Q: The target is an anti-sigma factor antagonist from Muribaculaceae, with this sequence: MNVYLTQTGNHFDVAVSGNVDTQTAPEFINAVEPLRVLKNGSICIDCQRMEYISSTGLRAFVILLKTAKANNTTLIIKNLVPTVKELFDITGFSHIFSIE

The starting binder is a nanobody, numbered sequentially along its chain: DVQLVESGGGLVQPGGSLRLSCAASGRPLSTYFTGWFRQAPGKAREFVVAIETGGSTYDAVSLEGRFTISRDNAKNTVYLQINSLRPEDTAVYYCASRRPGSVVLVNSPDEYDYWGQGTLVTVSS

The predicted pose of the binder on its target:
């Protein structure tokens, strides 16, 4: 799993690749720590290369969403691959995330 | 360890195009995270564009897609294509690389361990 961050002012573009699962979710949480403290900003997570996400991985995304909302920071998820998009739909997370 | 040498800089007119080269020795750049930075006189180094080991690219949004990175593994060389040149693009352009990691702040110079000496691009007015 890789997390590549590009910061432009109060905006972060995040590229996630590989698998976000029980083994890698702690690493993902640590990688996005700068985002969890971002106030009055914006975050765009590009999931084009994220091939798999587990329930632990989904929880990590929810934690990021909750902290972003508390900090008045917008969060957009884009380019979910079909299998992962289906997981977001089945779990109901498509209703709580802004997905493009 | 990898050694980087930039070339291809020079004097160009506004609206023109230029391709810079970053030739590497010591290690294959295909196994490194490689980027281009630039530094105008009196300014901090600025991120331009990067390419990761798998070939995905990351560019500075403020540069509006005018800068394209590519890698030729056979020549162990990374290129920077600069289009629609403007006078504000005048700078020393640096190639930089780092070993791959699971987390990289792509546009931070502090993330990169190996640097070339730079090549000067001057856009005339």
């Amino acid at each position: 799993m890789n997390v590549y961050l590009t910061q432009t002012g109060n905006h972060f573009d995040v590229a996630v690749s590989g698998n976000v699962d029980t083994q890698t979710a702690p690493e993902f949480i640590n990688a996005v720590e700068p985002l969890r403290v971002l106030k009055n900003g914006s975050i765009c997570i590009d999931c084009q290369r994220m091939e798999y996400i587990s329930s632990t991985g989904l929880r990590a995304f929810v934690i990021l969403l909750k902290t972003a909302k508390a900090n008045n920071t917008t969060l957009i998820i884009k380019n979910l691959v079909p299998t992962v998009k289906e997981l977001f739909d089945i779990t109901g997370f498509s209703h709580i995330f802004s997905i493009e | 360890d990898v050694q980087l040498v930039e070339s291809g800089g020079g004097l160009v007119q506004p609206g023109g195009s230029l391709r810079l080269s970053c030739a590497a020795s010591g290690r294959p750049l295909s196994t490194y995270f490689t980027g281009w930075f630039r530094q105008a006189p009196g300014k901090a180094r600025e991120f331009v564009v990067a390419i990761e080991t798998g070939g995905s690219t990351y560019d500075a949004v403020s540069l509006e897609g005018r800068f394209t990175i590519s890698r030729d593994n056979a020549k162990n060389t990374v290129y920077l294509q600069i289009n629609s040149l403007r006078p504000e693009d005048t700078a020393v352009y640096y190639c930089a690389s780092r070993r791959p990691g699971s987390v990289v702040l792509v546009n931070s110079p502090d993330e990169y361990d190996y640097w070339g000496q730079g090549t000067l691009v001057t856009v005339s007015s």

A: Every structure and outcome here is a computed prediction, with no laboratory measurement behind it.

Q: In the first round, does S56Y make the binder hold the target more tightly or more loosely?

A: More tightly, by prediction. In the binder's CDR2 loop, Ser56 hydrogen-bonds to target Arg49. Tyr56 instead packs against that arginine, while binder Tyr58 gains a hydrogen bond to it. An aromatic ring plausibly offers the long arginine side chain a broader surface to rest on. S56Y is carried forward as the running best.

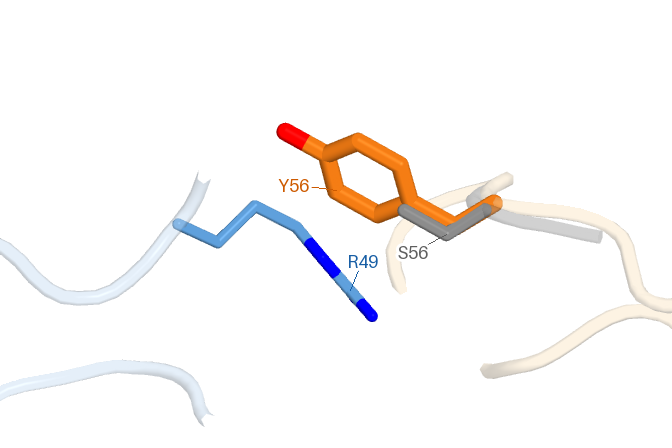
S56Y beside target Arg49, with the old side chain gray, the new one orange and target residues blue. Dashes in these pictures mark polar contacts in a single prediction; the text goes by what most predictions agree on, which may be fewer bonds.

Q: What does N107M do to binding strength?

A: Predicted strength falls sharply. Asn107, in CDR3, lies against target Thr6 and Gln7 and hydrogen-bonds to the Gln7 backbone. With methionine, no reliable binding arrangement emerges. Its side chain cannot donate that bond, which may explain the loss. Asn107 stays.

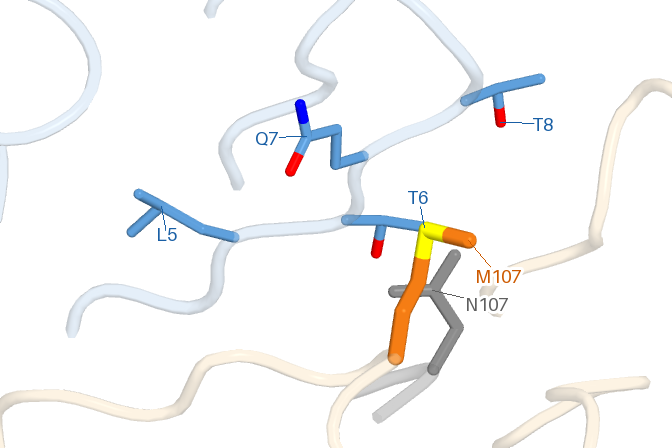
N107M with target Leu5, Thr6, Gln7 and Thr8.

Q: Relative to the running best, is V103I a tighter or a looser binder?

A: Neither; predicted affinity is about the same. Either side chain at this CDR3 position rests on Ala31 in a target helix, so the extra carbon seems to add little. Binder Tyr56 picks up a hydrogen bond to target Asp46 without evident benefit. Val103 is retained.

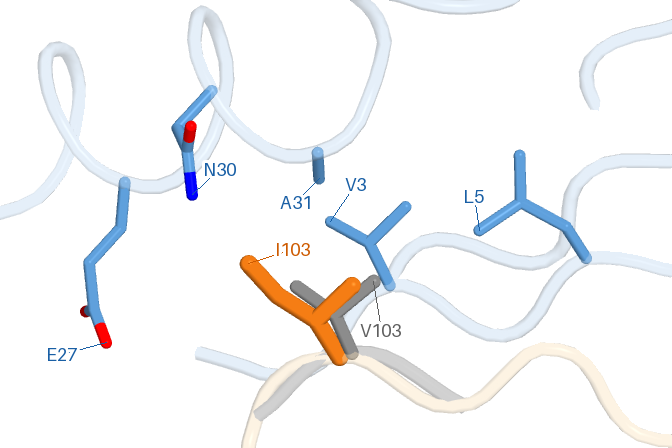
V103I with target Val3, Leu5, Glu27, Asn30 and Ala31.

Q: Does Y56R+Y58D bind more tightly or more loosely?

A: Far more loosely, as modelled. Binder Tyr56 packs against target Arg49, while Tyr58 hydrogen-bonds to it and touches target Tyr4. The variant cannot be placed on the target with confidence. Trading both rings for charges probably costs packing, and Arg56 could repel Arg49, but the two effects cannot be separated. Neither substitution is kept.

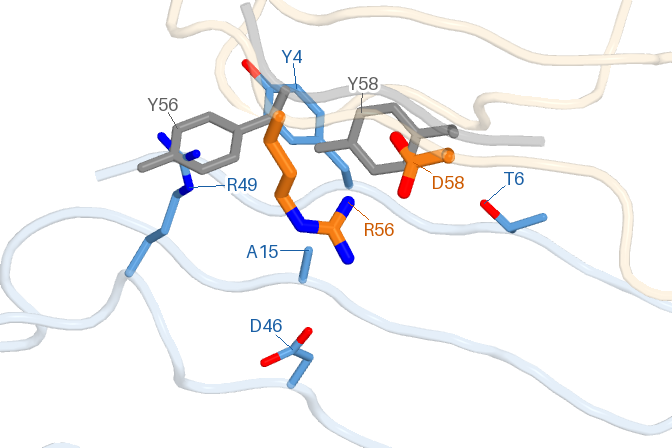
Y56R+Y58D with target Tyr4, Thr6, Ala15, Asp46 and Arg49.

Q: What is the impact of Y58W+S102Y?

A: Predicted binding strength increases greatly. Binder Trp58 still touches target Tyr4, though it gives up the hydrogen bond to Arg49. In CDR3, Tyr102 keeps the backbone pairing with target Val3 and exchanges serine's hydrogen bond to Glu27 for packing against Glu27 and Ala31. Binder Gly101 also gains a backbone hydrogen bond to target Asn2, and Val103 reaches target Leu5.

The larger rings may cover more of the target's strand and helix, although this round alone cannot divide the credit. Both join the running best.

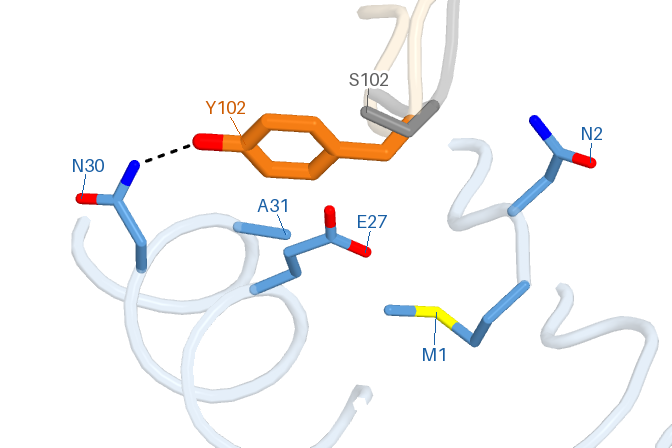
S102Y with target Met1, Asn2, Glu27, Asn30 and Ala31.

Q: Is V106N tighter or looser than the running best?

A: Much looser, by prediction. Binder Val106, in CDR3, sits against target Tyr4 and Leu5 and pairs its backbone with Leu5. Asparagine yields no dependable complex. Valine is nonpolar and favors an extended strand, so a polar replacement may disturb both packing and pairing. Val106 remains.

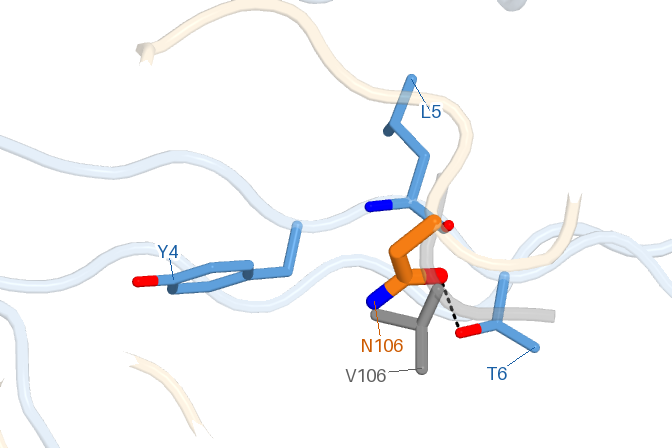
V106N with target Tyr4, Leu5 and Thr6.

Q: Does Y56Q+V103I hold the target more tightly or more loosely?

A: It is expected to bind far more loosely. Binder Gln56 still lies against target Arg49 and adds a hydrogen bond to it. Ile103 keeps target Ala31 but loses valine's contacts with Val3 and Leu5, and binder Tyr102 comes away from Ala31. The earlier neutrality of V103I casts suspicion on Y56Q, but isoleucine now has a bulkier neighbor at 102, so either could be responsible. Both are dropped.

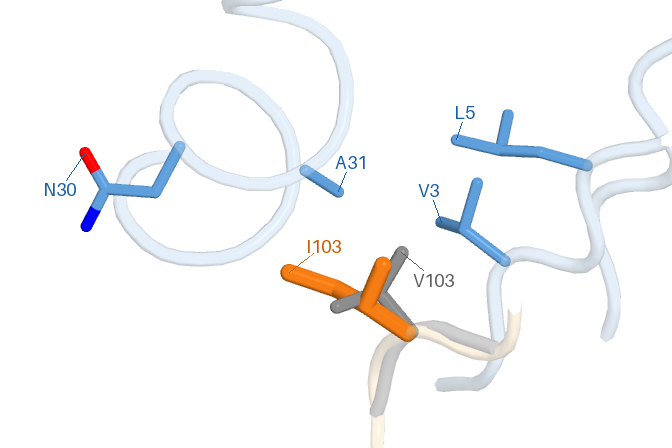
V103I with target Val3, Leu5, Asn30 and Ala31.

Q: How does E52Y+Y102V affect binding strength?

A: Computed strength decreases greatly. In the running best, Glu52 of CDR2 touches target Tyr4 and forms a salt bridge with Arg49. Tyr52 contacts both and hydrogen-bonds to Arg49, but has no charge to pair with it. Binder Val102 keeps the backbone bond to target Val3 and the Glu27 contact, yet misses Ala31.

Either loss may matter, and new contacts from binder Tyr56 to target Asp46 and Trp58 to target Ala15 do not compensate. The running best is unchanged.

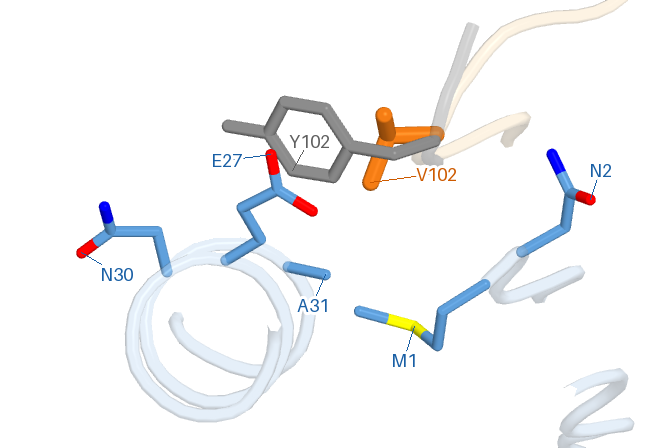
Y102V with target Met1, Asn2, Glu27, Asn30 and Ala31.

Q: Is the F33L variant a tighter or a looser binder?

A: Much looser, as modelled. Phe33, in CDR1, presses against target Tyr4, whereas leucine makes no consistent contact with the target. Binder Tyr102 also loses target Ala31. Binder Trp58 and Val106 gain target Thr6, and Tyr56 bonds to target Asp46, but these apparently cannot replace the contact between two aromatic rings. Phe33 is kept.

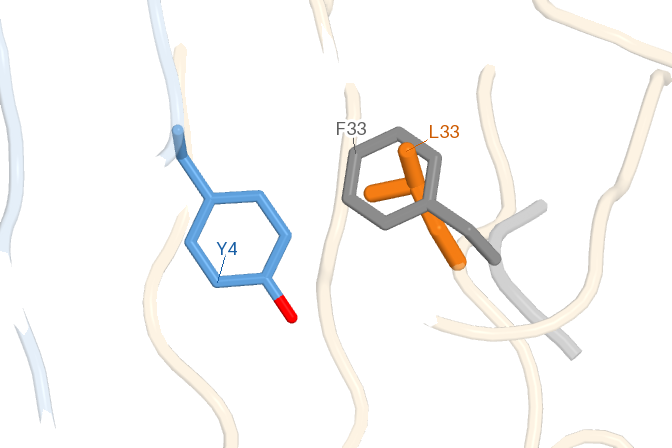
F33L beside target Tyr4.

Q: With Y102W, does the binder hold on more tightly or more loosely?

A: Far more loosely, in the prediction. Binder Trp102 retains tyrosine's contacts with target Val3, Glu27 and Ala31 and adds Met1 and Asn30, while binder Val103 loses target Leu5. The larger ring may nudge the loop out of place, but the contacts do not clearly explain so large a drop. Tyr102 stays.

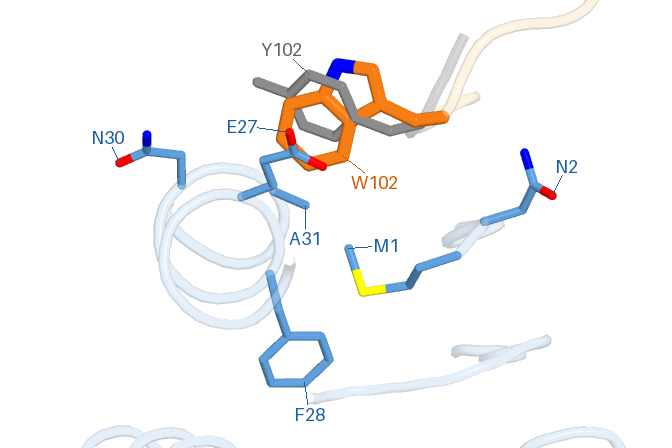
Y102W with target Met1, Asn2, Glu27, Phe28, Asn30 and Ala31.

Q: What does Y102S do to binding strength?

A: Predicted strength decreases. Binder Ser102 keeps the backbone bond to target Val3 but no longer covers Glu27 and Ala31, and Val103 loses target Leu5. Because Trp58 is still present, this reversal isolates a contribution from Tyr102, probably its packing against the helix. The tyrosine is retained.

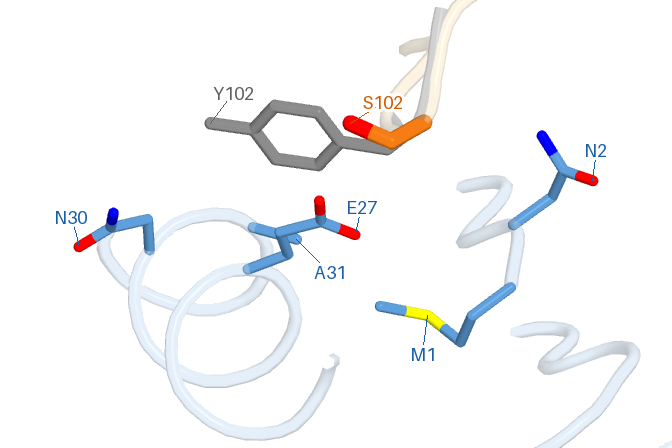
Y102S with target Met1, Asn2, Glu27, Asn30 and Ala31.

Q: Relative to the running best, is N107D tighter or looser?

A: It is predicted to be much looser. Binder Asn107 touches target Thr6 and bonds to the Gln7 backbone, while the aspartate variant finds no convincing placement. Aspartate has nearly the same shape but is charged and lacks the amide hydrogens, which suggests that this site needs a hydrogen-bond donor. The substitution is discarded.

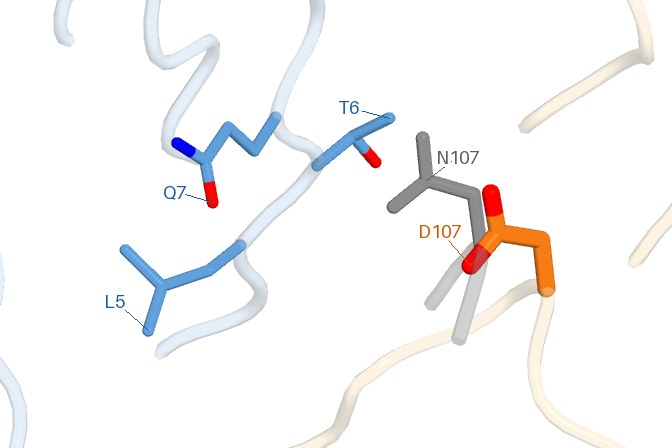
N107D with target Leu5, Thr6 and Gln7.

Q: Does Y102G bind more tightly or more loosely?

A: Far more loosely, as computed. The backbone bond to target Val3 survives, but packing against Glu27 and Ala31 disappears. Binder Gly101 loses its bond to target Asn2, though Tyr56 gains one to target Asp46. Two consecutive glycines may make the loop too flexible, which would explain a larger loss than with serine. Tyr102 remains.

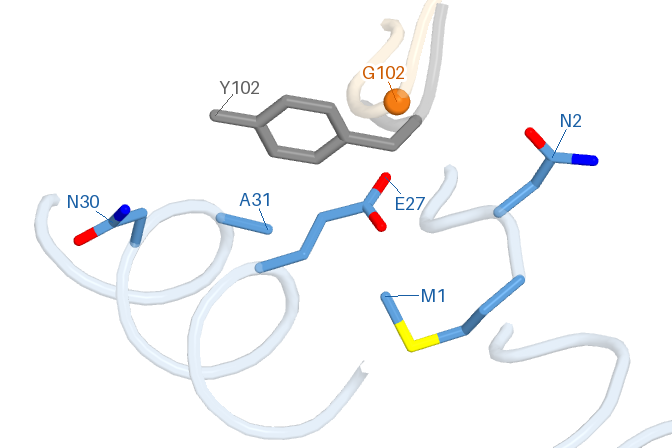
Y102G with target Met1, Asn2, Glu27, Asn30 and Ala31.

Q: What is the impact of Y56D?

A: Modelled binding strength drops steeply. Binder Asp56 still touches target Arg49 and forms a salt bridge with it, but binder Glu52 loses its own bridge to that arginine. Binder Tyr102 also gains target Met1 and loses Ala31. The new acid seems to compete for a charge that is already paired, while sacrificing the ring. Tyr56 is kept.

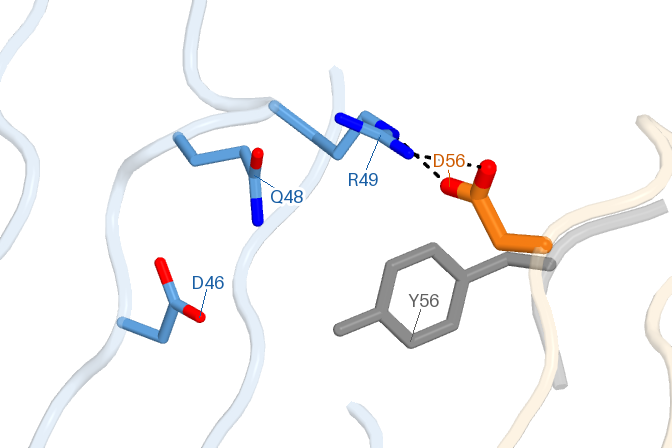
Y56D with target Asp46, Gln48 and Arg49.

Q: Is G101S a tighter or a looser binder than the running best?

A: Tighter, by prediction. Glycine and serine at this CDR3 position make the same backbone hydrogen bond to target Asn2, so that contact does not explain the gain. Serine allows fewer backbone conformations and might steady the loop. G101S joins the running best.

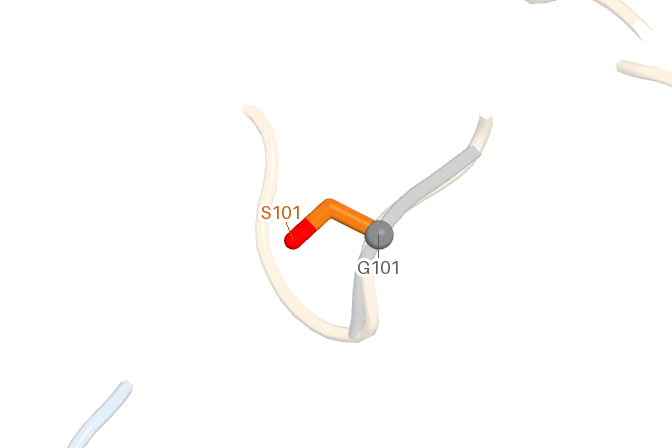
G101S, with no target residue close enough to be drawn.

Q: Does N107Y bind more tightly or more loosely?

A: Far more loosely, according to the prediction. Binder Asn107 fits against target Thr6 and bonds to the Gln7 backbone, but tyrosine gives no trustworthy complex. Its hydroxyl can donate a hydrogen bond, yet probably sits too far out on a bulky ring to make this one. Asn107 is retained.

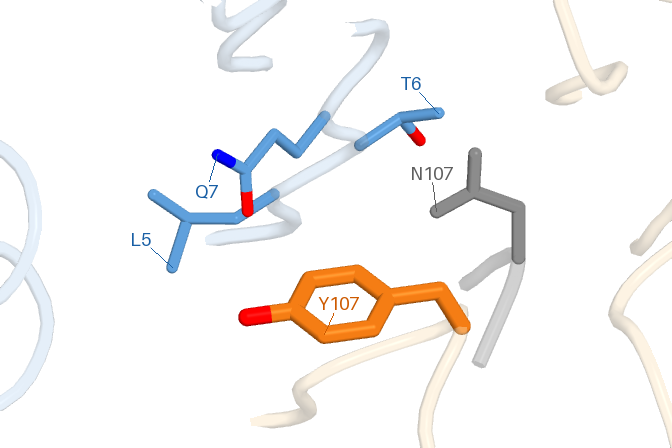
N107Y with target Leu5, Thr6 and Gln7.

Q: Which design is best overall?

A: S56Y+Y58W+G101S+S102Y has a confidently modelled interface and is predicted to bind far better than the starting nanobody. Its sequence is: DVQLVESGGGLVQPGGSLRLSCAASGRPLSTYFTGWFRQAPGKAREFVVAIETGGYTWDAVSLEGRFTISRDNAKNTVYLQINSLRPEDTAVYYCASRRPSYVVLVNSPDEYDYWGQGTLVTVSS

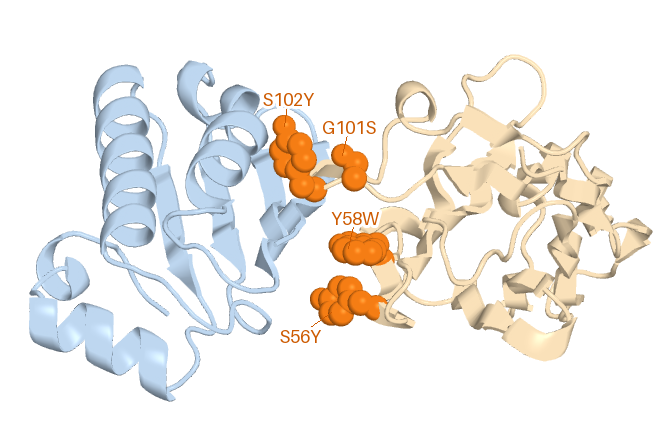
The whole final complex, with the target pale blue, the binder pale orange and side chains that differ from the start as orange spheres.

Q: What does this target want from a binder?

A: The predictions favor a CDR3 that runs along the target's first strand, with binder positions 102, 104 and 106 pairing backbone to backbone with target Val3 and Leu5. Nonpolar side chains at 103 to 106 supply packing, though 104 and 105 are untested. Serine is preferred to glycine at 101, tyrosine at 102 covers target Glu27 and Ala31, and asparagine's small neutral amide at 107 reaches the target Gln7 backbone.

They also favor binder rings, Phe33 and Trp58, around target Tyr4, and the combination of Tyr56 packing and a Glu52 salt bridge at target Arg49.

They disfavor leucine at binder position 33, a competing acid at 56, asparagine at 106, and methionine, aspartate or tyrosine at 107. At 102, both much smaller side chains and the larger tryptophan fall short. An added contact is no guarantee of better predicted binding, especially when an existing one is lost with it.